The target was exodeoxyribonuclease III, a DNA repair enzyme, from Betaproteobacteria; the sequence used may represent only part of the protein. The site comprised several strands and neighbouring loops, where aromatic side chains lay among charged ones.

Target sequence: MPKIVSANLNGIRSAAKKGFFEWLQKEAPDFVCVQELKAQAADMTEDFLAPAGYVGHFHYAQKKGYSGVGVYSRRQPDSVRIGFGNTEFDDEGRYVECDYGDLTVISVFGRSCCWLF

Starting binder, a 124-residue nanobody: QVQLQESGGGLVQAGGSLRLSCAASEHISSIVILGWFRQAPGKEREFVAAILVRSGNTYYADSVKGRFTISRDNAKRTQYLQMSSLKPEDTAVYYCAAMDMLADSPRPDGFDYWGQGTQVTVSS

Computed backbone of the complex, before any changes:
Amino acid sequence: MPKIVSANLNGIRSAAKKGFFEWLQKEAPDFVCVQELKAQAADMTEDFLAPAGYVGHFHYAQKKGYSGVGVYSRRQPDSVRIGFGNTEFDDEGRYVECDYGDLTVISVFGRSCCWLF
Amino acid sequence: QVQLQESGGGLVQAGGSLRLSCAASEHISSIVILGWFRQAPGKEREFVAAILVRSGNTYYADSVKGRFTISRDNAKRTQYLQMSSLKPEDTAVYYCAAMDMLADSPRPDGFDYWGQGTQVTVSS
């Protein structure tokens, strides 16, 4: 069974200072759904985008320091859908869907875990 | 607030087919997953099928793969479960459900809106 974690970061830069990426390396879950990035693409360092052993995919809010969700995984997805495809709702960074063929992981704001199929 | 209503249940012979419908009382543009669940007497409710609204990808419980098809009609606020090759083991109350990414008090297990259920009975 895959090991899956959902984590509300309350700011990815703050979470990094508090040891999130050290935890990620030590516990090594197969998938991590993250919420409340509070960062935009320009704020993301290489260490945040692709920590060792992981690839990351993110949906950022348009508003700086606000919202945002993502998926870290130990394997590259076959396809990724970022955002819901609705401009009215996609400005808040609430939806990432990663399809790995044998399963799909979805990070949605406000949920305790990804949906696995 | 949002009401889901199933229809199309009934009595059918083994090997037969039924199409269940689920209509929503209003359009909600923030729905991200539509699903069907079922509950047989004395059993816990179990997952049957889901469709991801963004991608259109569909997923099925192993027990129904190849026999059931979930679909939706965006214009009519309706989702469907086409059931074929029905078995007595498929006898249950079937529920449609929806996940809303903007739900005010989102459920930790996912689905925020539920129908009242429709009975499917498969006789030999």

Residues are numbered sequentially along each chain, and all mutations were in the binder. Structures and binding changes alike came from computation, not laboratory measurement.

## Variant 1: Ser30Trp, Leu52Ile, Val53Ile

With Ser30Trp in CDR1 and Leu52Ile and Val53Ile in CDR2, predicted binding strength seemed level with that of the starting sequence, which remained the parent. The tryptophan lay against target Phe84 and Phe89, where serine had only grazed Phe89. Binder position 52 exchanged target Glu97 and Phe117 for Thr104, however, and position 53 left Phe84. Gains and losses may have cancelled.

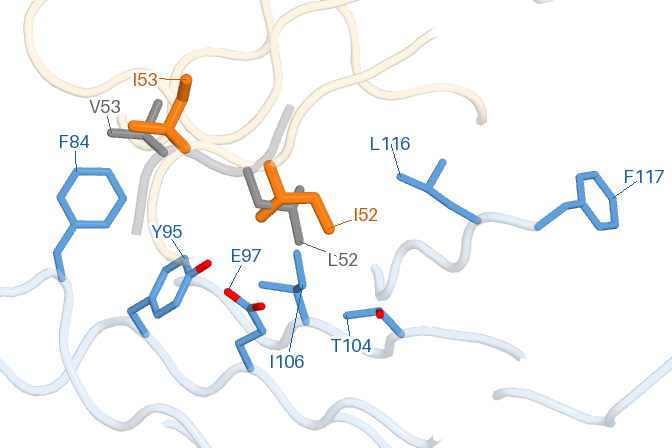
Leu52Ile and Val53Ile near target Phe84, Ile106 and Phe117, with old side chains gray, new ones orange and target residues blue. Only one of the repeated predictions is pictured each time, with dashes for its possible hydrogen bonds; a bond that most other predictions lack is treated as absent in the text.

## Variant 2: Arg54Leu, Tyr59Pro, Ser105Ala

For Arg54Leu and Tyr59Pro in CDR2 with Ser105Ala in CDR3, predicted affinity went up. Leucine preserved the packing against target Arg81, Phe84 and Tyr95, giving up arginine's hydrogen bonds to the target backbone but removing a positive charge beside Arg81. Proline kept target Phe117 while losing tyrosine's hydrogen bond to Thr104. Binder position 105 had no lasting contact. No single mutation could be credited, and all three entered the parent sequence.

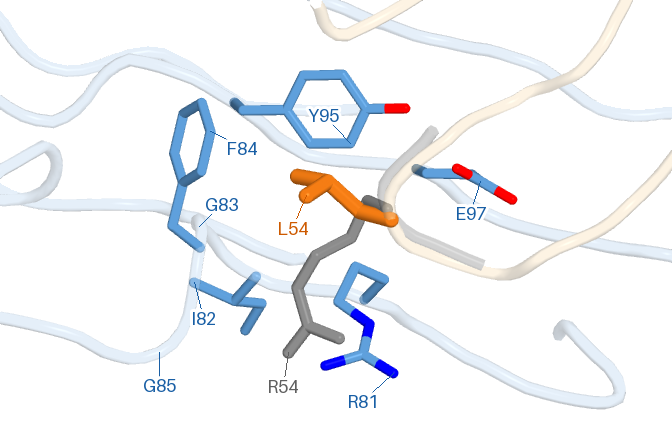
Arg54Leu beside target Arg81, Phe84 and Tyr95.

## Variant 3: Asn57Thr, Pro59Asp, Pro106Lys

Comparing Asn57Thr, Pro59Asp and Pro106Lys with the parent sequence gave the parent a large advantage in modelled binding. Threonine lost asparagine's hydrogen bond to target Glu97, and aspartate brought a charge against target Phe117, probably a poor setting for a carboxylate. The lysine only brushed the target.

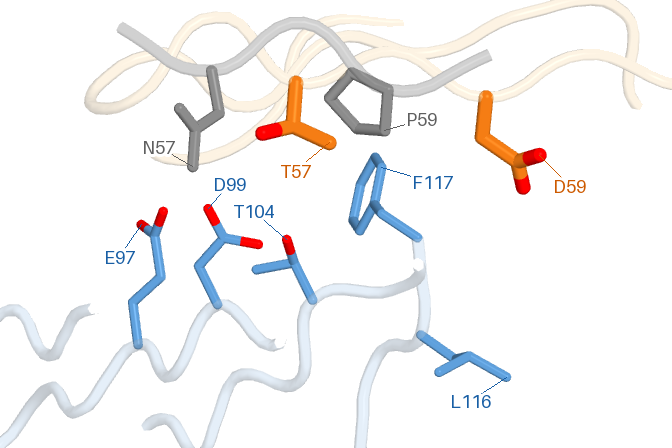
Asn57Thr and Pro59Asp near target Glu97, Thr104 and Phe117.

## Variant 4: Leu54Arg, Pro106Asp, Arg107Asn

When Leu54Arg, Pro106Asp and Arg107Asn were made, recognition was predicted to continue essentially unaltered, and the parent was kept. Arginine recovered its hydrogen bonds to the backbone of target Gly83 and Phe84, along with its proximity to the like-charged Arg81. The CDR3 mutations removed only glancing contacts. The tie suggested that leucine alone might not explain the gain in variant 2.

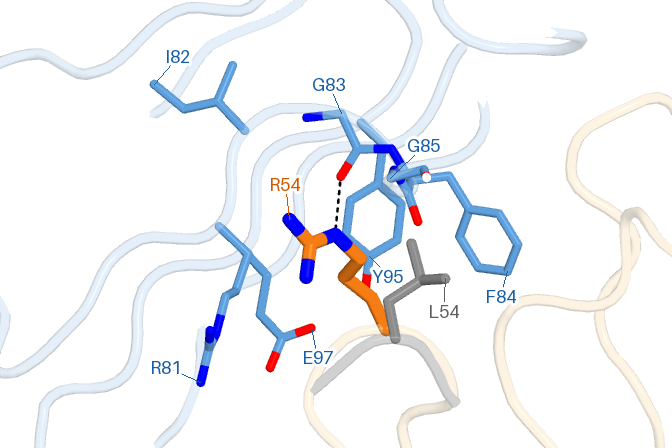
Leu54Arg beside target Arg81, Gly83 and Phe84.

## Variant 5: Leu54Trp, Gly110Gln

The binder bearing Leu54Trp and Gly110Gln was predicted to engage the target far less tightly than the parent sequence. No reliable bound arrangement emerged. Tryptophan may have been too bulky for leucine's place against target Arg81, Phe84 and Tyr95, or glutamine may have crowded CDR3 where glycine had skimmed target Trp115.

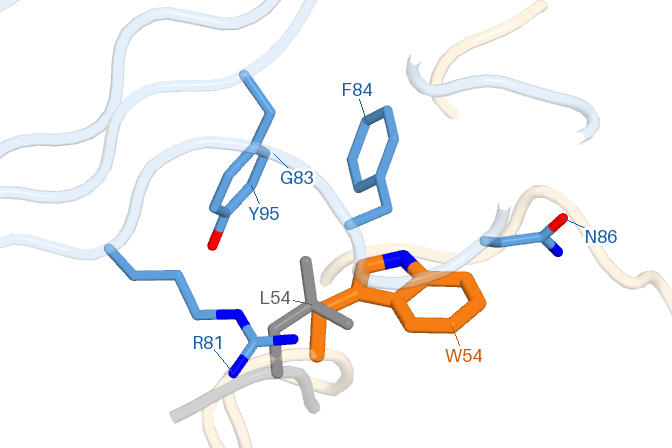
Leu54Trp with target Arg81, Phe84 and Tyr95.

## Variant 6: Met99Leu, Asp104Arg, Phe111Trp

The prediction for Met99Leu, Asp104Arg and Phe111Trp, all in CDR3, was that they strengthened binding. Phenylalanine had touched target Trp115, whereas the larger tryptophan spanned both Trp115 and Phe117, plausibly burying more nonpolar surface. Leucine retained Trp115 but shed methionine's contacts with target Val108 and Arg111. Binder position 104 had no stable partner before or after. This variant became the parent sequence.

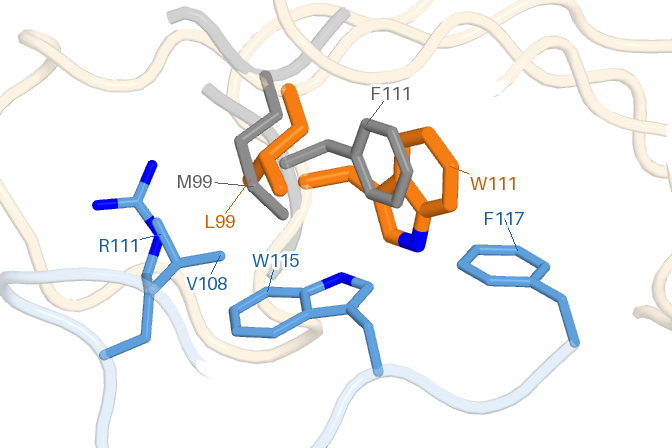
Met99Leu and Phe111Trp near target Trp115 and Phe117.

## Variant 7: Val32Leu, Leu99Ile, Asp112Arg

With Val32Leu, Leu99Ile and Asp112Arg, computed binding strength seemed far lower than the parent's, and the binder could not be placed with confidence. Its CDR3 Asp112 had formed a salt bridge with target Arg111, so reversing the charge probably introduced repulsion. The other mutations may have disturbed CDR1 packing on target Phe84 and Tyr95, and CDR3 packing on Trp115.

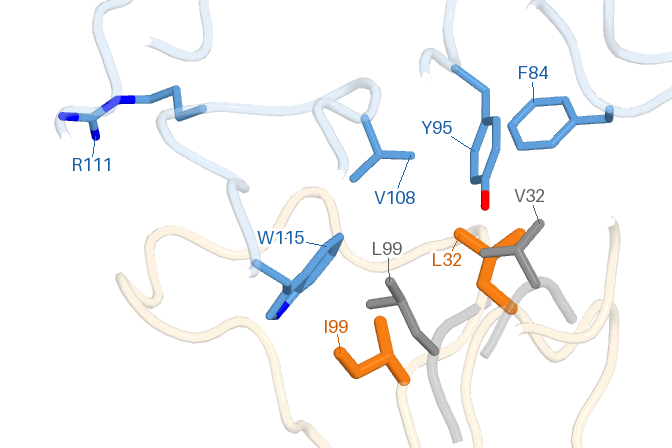
Val32Leu and Leu99Ile with target Phe84, Tyr95 and Trp115.

## Variant 8: Leu54Val, Ser55Val

Predicted affinity for the Leu54Val and Ser55Val variant went down sharply. Binder Val54 kept leucine's packing partners, but Val55 lay against target Arg81 and Glu97 without serine's hydrogen bond to the latter. Binder Asn57 also lost its bond to Glu97. Covering a carboxylate while removing its polar partners was a likely cost.

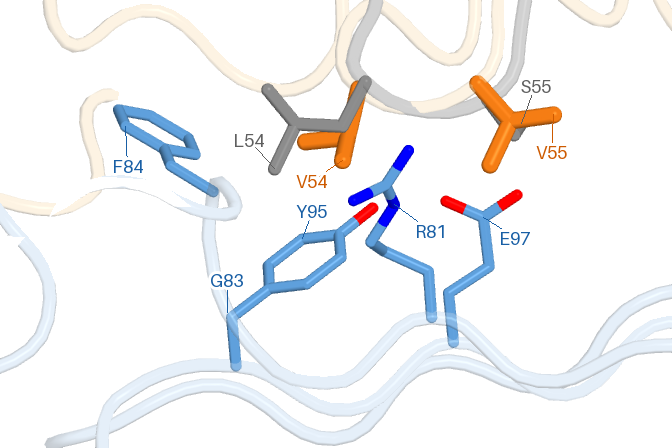
Leu54Val and Ser55Val beside target Arg81, Tyr95 and Glu97.

## Variant 9: Asn57Lys, Met101Leu

Setting Asn57Lys and Met101Leu against the parent sequence gave the variant the advantage in predicted binding, and both were carried forward. Asparagine had hydrogen-bonded to target Glu97 and Asp99; lysine instead bonded to Ser79 and lay against Asp99, where its positive charge may have suited the acidic surroundings. In CDR3, leucine kept target Phe84 and Arg94 but relinquished Phe89. The two contributions could not be separated.

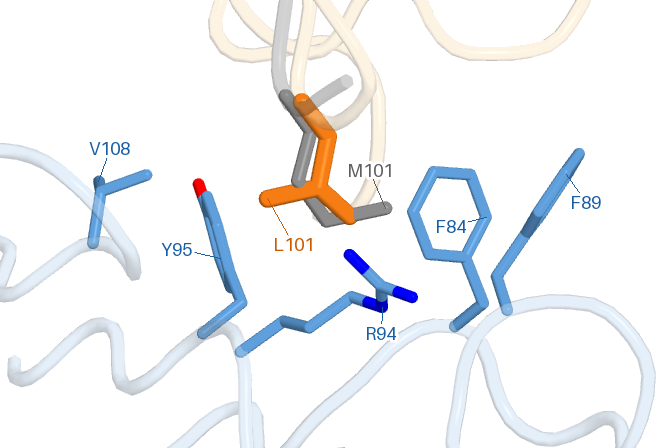
Met101Leu near target Phe84, Phe89 and Arg94.

## Variant 10: Leu52Phe, Leu101Arg

Once Leu52Phe and Leu101Arg were made, recognition was expected to deteriorate severely, and the modelled complex was uncertain. Binder Leu52 had fitted among target Glu97, Thor104, Ile106 and Phe117, perhaps too snugly to admit a ring. Binder Leu101 had rested on target Phe84 and Arg94, where another arginine risked repulsion.

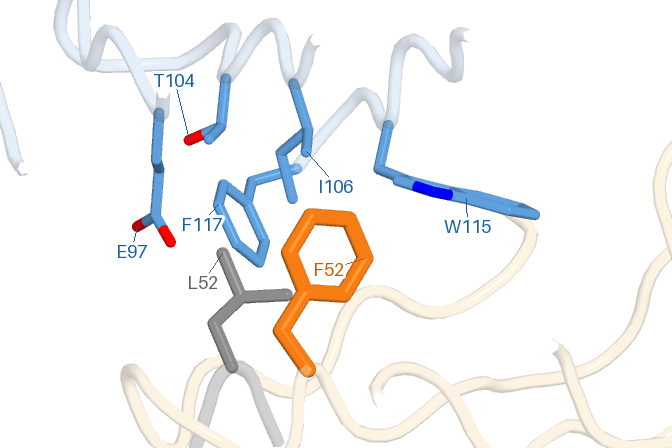
Leu52Phe with target Glu97, Thr104, Ile106 and Phe117.

## Variant 11: Ser55Trp, Arg107Val, Asp112Arg

The binder carrying Ser55Trp, Arg107Val and Asp112Arg was computed to hold the target much less tightly than the parent did. Without a dependable structure, only the former contacts offered clues. The mutations removed both the hydroxyl bonded to target Glu97 and the carboxylate paired with target Arg111, losses that probably outweighed the marginal contact of binder Arg107.

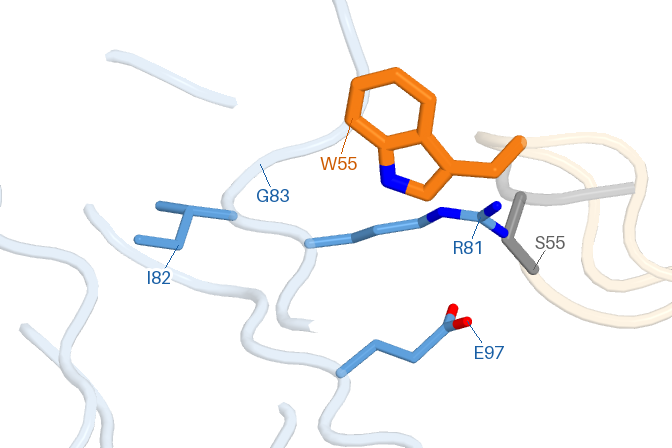
Ser55Trp with target Arg81 and Glu97.

## Variant 12: Pro59Ile, Pro108Tyr

The expectation for Pro59Ile and Pro108Tyr was that they greatly weakened binding relative to the parent. Isoleucine still touched target Phe117, but tyrosine found no lasting partner, and the main-chain hydrogen bond from binder position 108 to target Ser112 disappeared. Contacts shifted elsewhere too, with binder framework Phe47 leaving Phe117. The rigid prolines may have helped to hold their loops in shape.

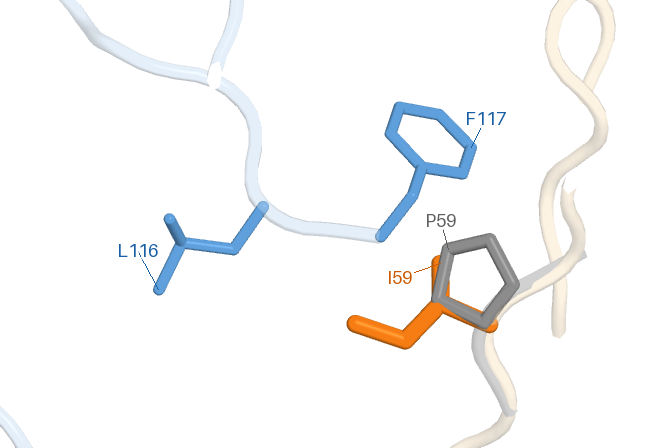
Pro59Ile near target Leu116 and Phe117, with the old binder laid onto the new pose.

## Variant 13: Leu101Tyr, Asp109Trp, Trp111Ile

With Leu101Tyr, Asp109Trp and Trp111Ile, modelled binding strength appeared far below the parent's. Tyrosine added packing and hydrogen bonds, including one to target Asp90, but isoleucine failed to reach target Phe117 and the new tryptophan hardly engaged. Binder Ser29 and Ser30 left target Phe89, while binder Arg104 approached the like-charged target Arg94. These costs apparently exceeded any benefit from the tyrosine.

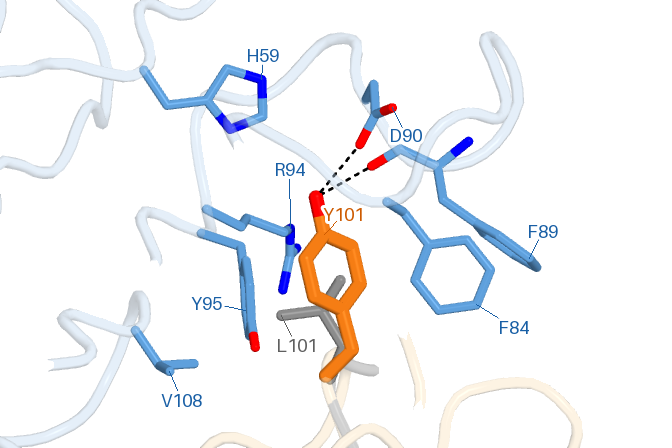
Leu101Tyr among target Phe84, Phe89, Asp90 and Arg94.

## Variant 14: Ser30Asp, Leu52Gly

For Ser30Asp with Leu52Gly, predicted affinity fell far below that of the parent sequence, and no convincing complex was obtained. Glycine removed the side chain that had covered target Ile106 and Phe117, probably leaving a gap. Aspartate introduced a charge where serine had rested on the nonpolar ring of target Phe89.

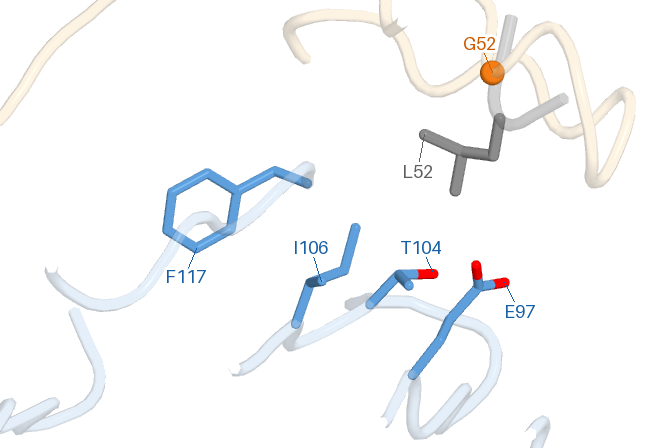
Leu52Gly with target Thr104, Ile106 and Phe117.

## Variant 15: Pro59Tyr, Leu99Phe, Leu101Met

Weighing Pro59Tyr, Leu99Phe and Leu101Met against the parent sequence left the advantage in computed binding with the parent. Tyrosine regained its hydrogen bond to target Thr104, phenylalanine added target Val108, Arg111 and Cys113, and methionine recovered target Phe89. Some contacts were lost, including the backbone hydrogen bond from binder Asp100 to target Arg111, but the contacts did not clearly explain the decline.

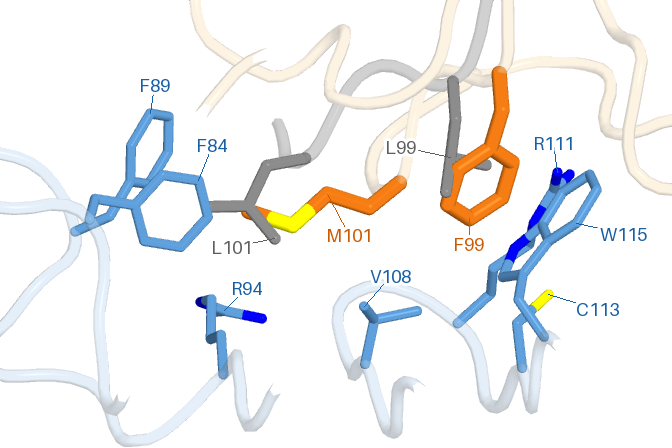
Leu101Met and Leu99Phe near target Phe89, Arg111 and Trp115.

## Variant 16: Ala105Ser, Trp111Phe

When Ala105Ser and Trp111Phe were made, recognition was predicted to deteriorate relative to the parent. Binder position 105 again had no stable contact. Phenylalanine kept target Trp115 but lost Phe117, from which binder Ala50 also withdrew. This supported, without isolating, a contribution from tryptophan in variant 6.

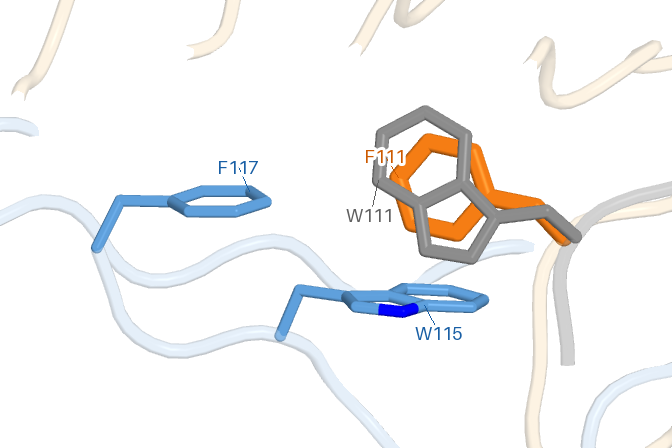
Trp111Phe beside target Trp115 and Phe117.

## The resulting design

Variant 9 was the best overall, carrying Arg54Leu, Asn57Lys, Tyr59Pro, Met99Leu, Met101Leu, Asp104Arg, Ser105Ala and Phe111Trp. Its predicted binding was far better than that of the starting nanobody, although confidence in the modelled interface was moderate.

Final sequence: QVQLQESGGGLVQAGGSLRLSCAASEHISSIVILGWFRQAPGKEREFVAAILVLSGKTPYADSVKGRFTISRDNAKRTQYLQMSSLKPEDTAVYYCAALDLLARAPRPDGWDYWGQGTQVTVSS

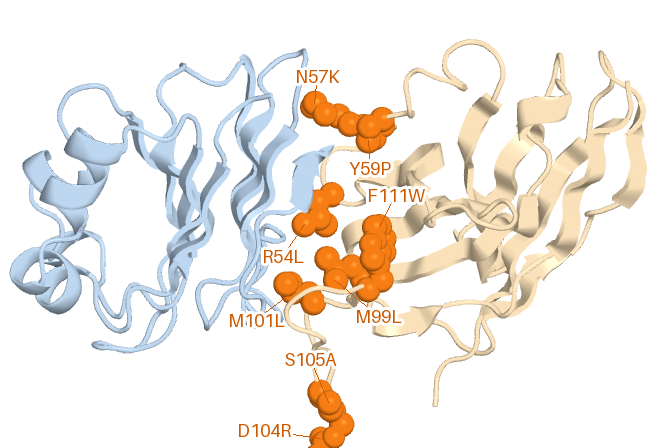
The final complex, with the target pale blue, the binder pale orange and side chains differing from the start as orange spheres.

## What the target asked of a binder

The predictions favored well-fitted nonpolar side chains on two aromatic patches. Binder Val32, Leu54, Leu101 and Leu102 covered the patch formed by target Phe84, Phe89 and Tyr95. Binder Phe47, Leu52, Pro59, Leu99 and Trp111 covered target Trp115 and Phe117, with the tryptophan bridging both. Isoleucine at binder position 52 and arginine at 54 appeared tolerable.

Around these patches, the preferred binder offered polar partners: Ser55 for target Glu97, Lys57 for target Ser79 and Asp99, Asp112 for target Arg111, and the Pro108 backbone for target Ser112.

The predictions disfavored variants that reversed the charge at binder position 112, replaced the hydroxyl at 55 with a hydrophobic group, put glycine or a ring at 52, or removed the prolines at 59 and 108. Additional contacts alone did not ensure improvement. Because mutations always came in groups, each of these preferences remained an inference.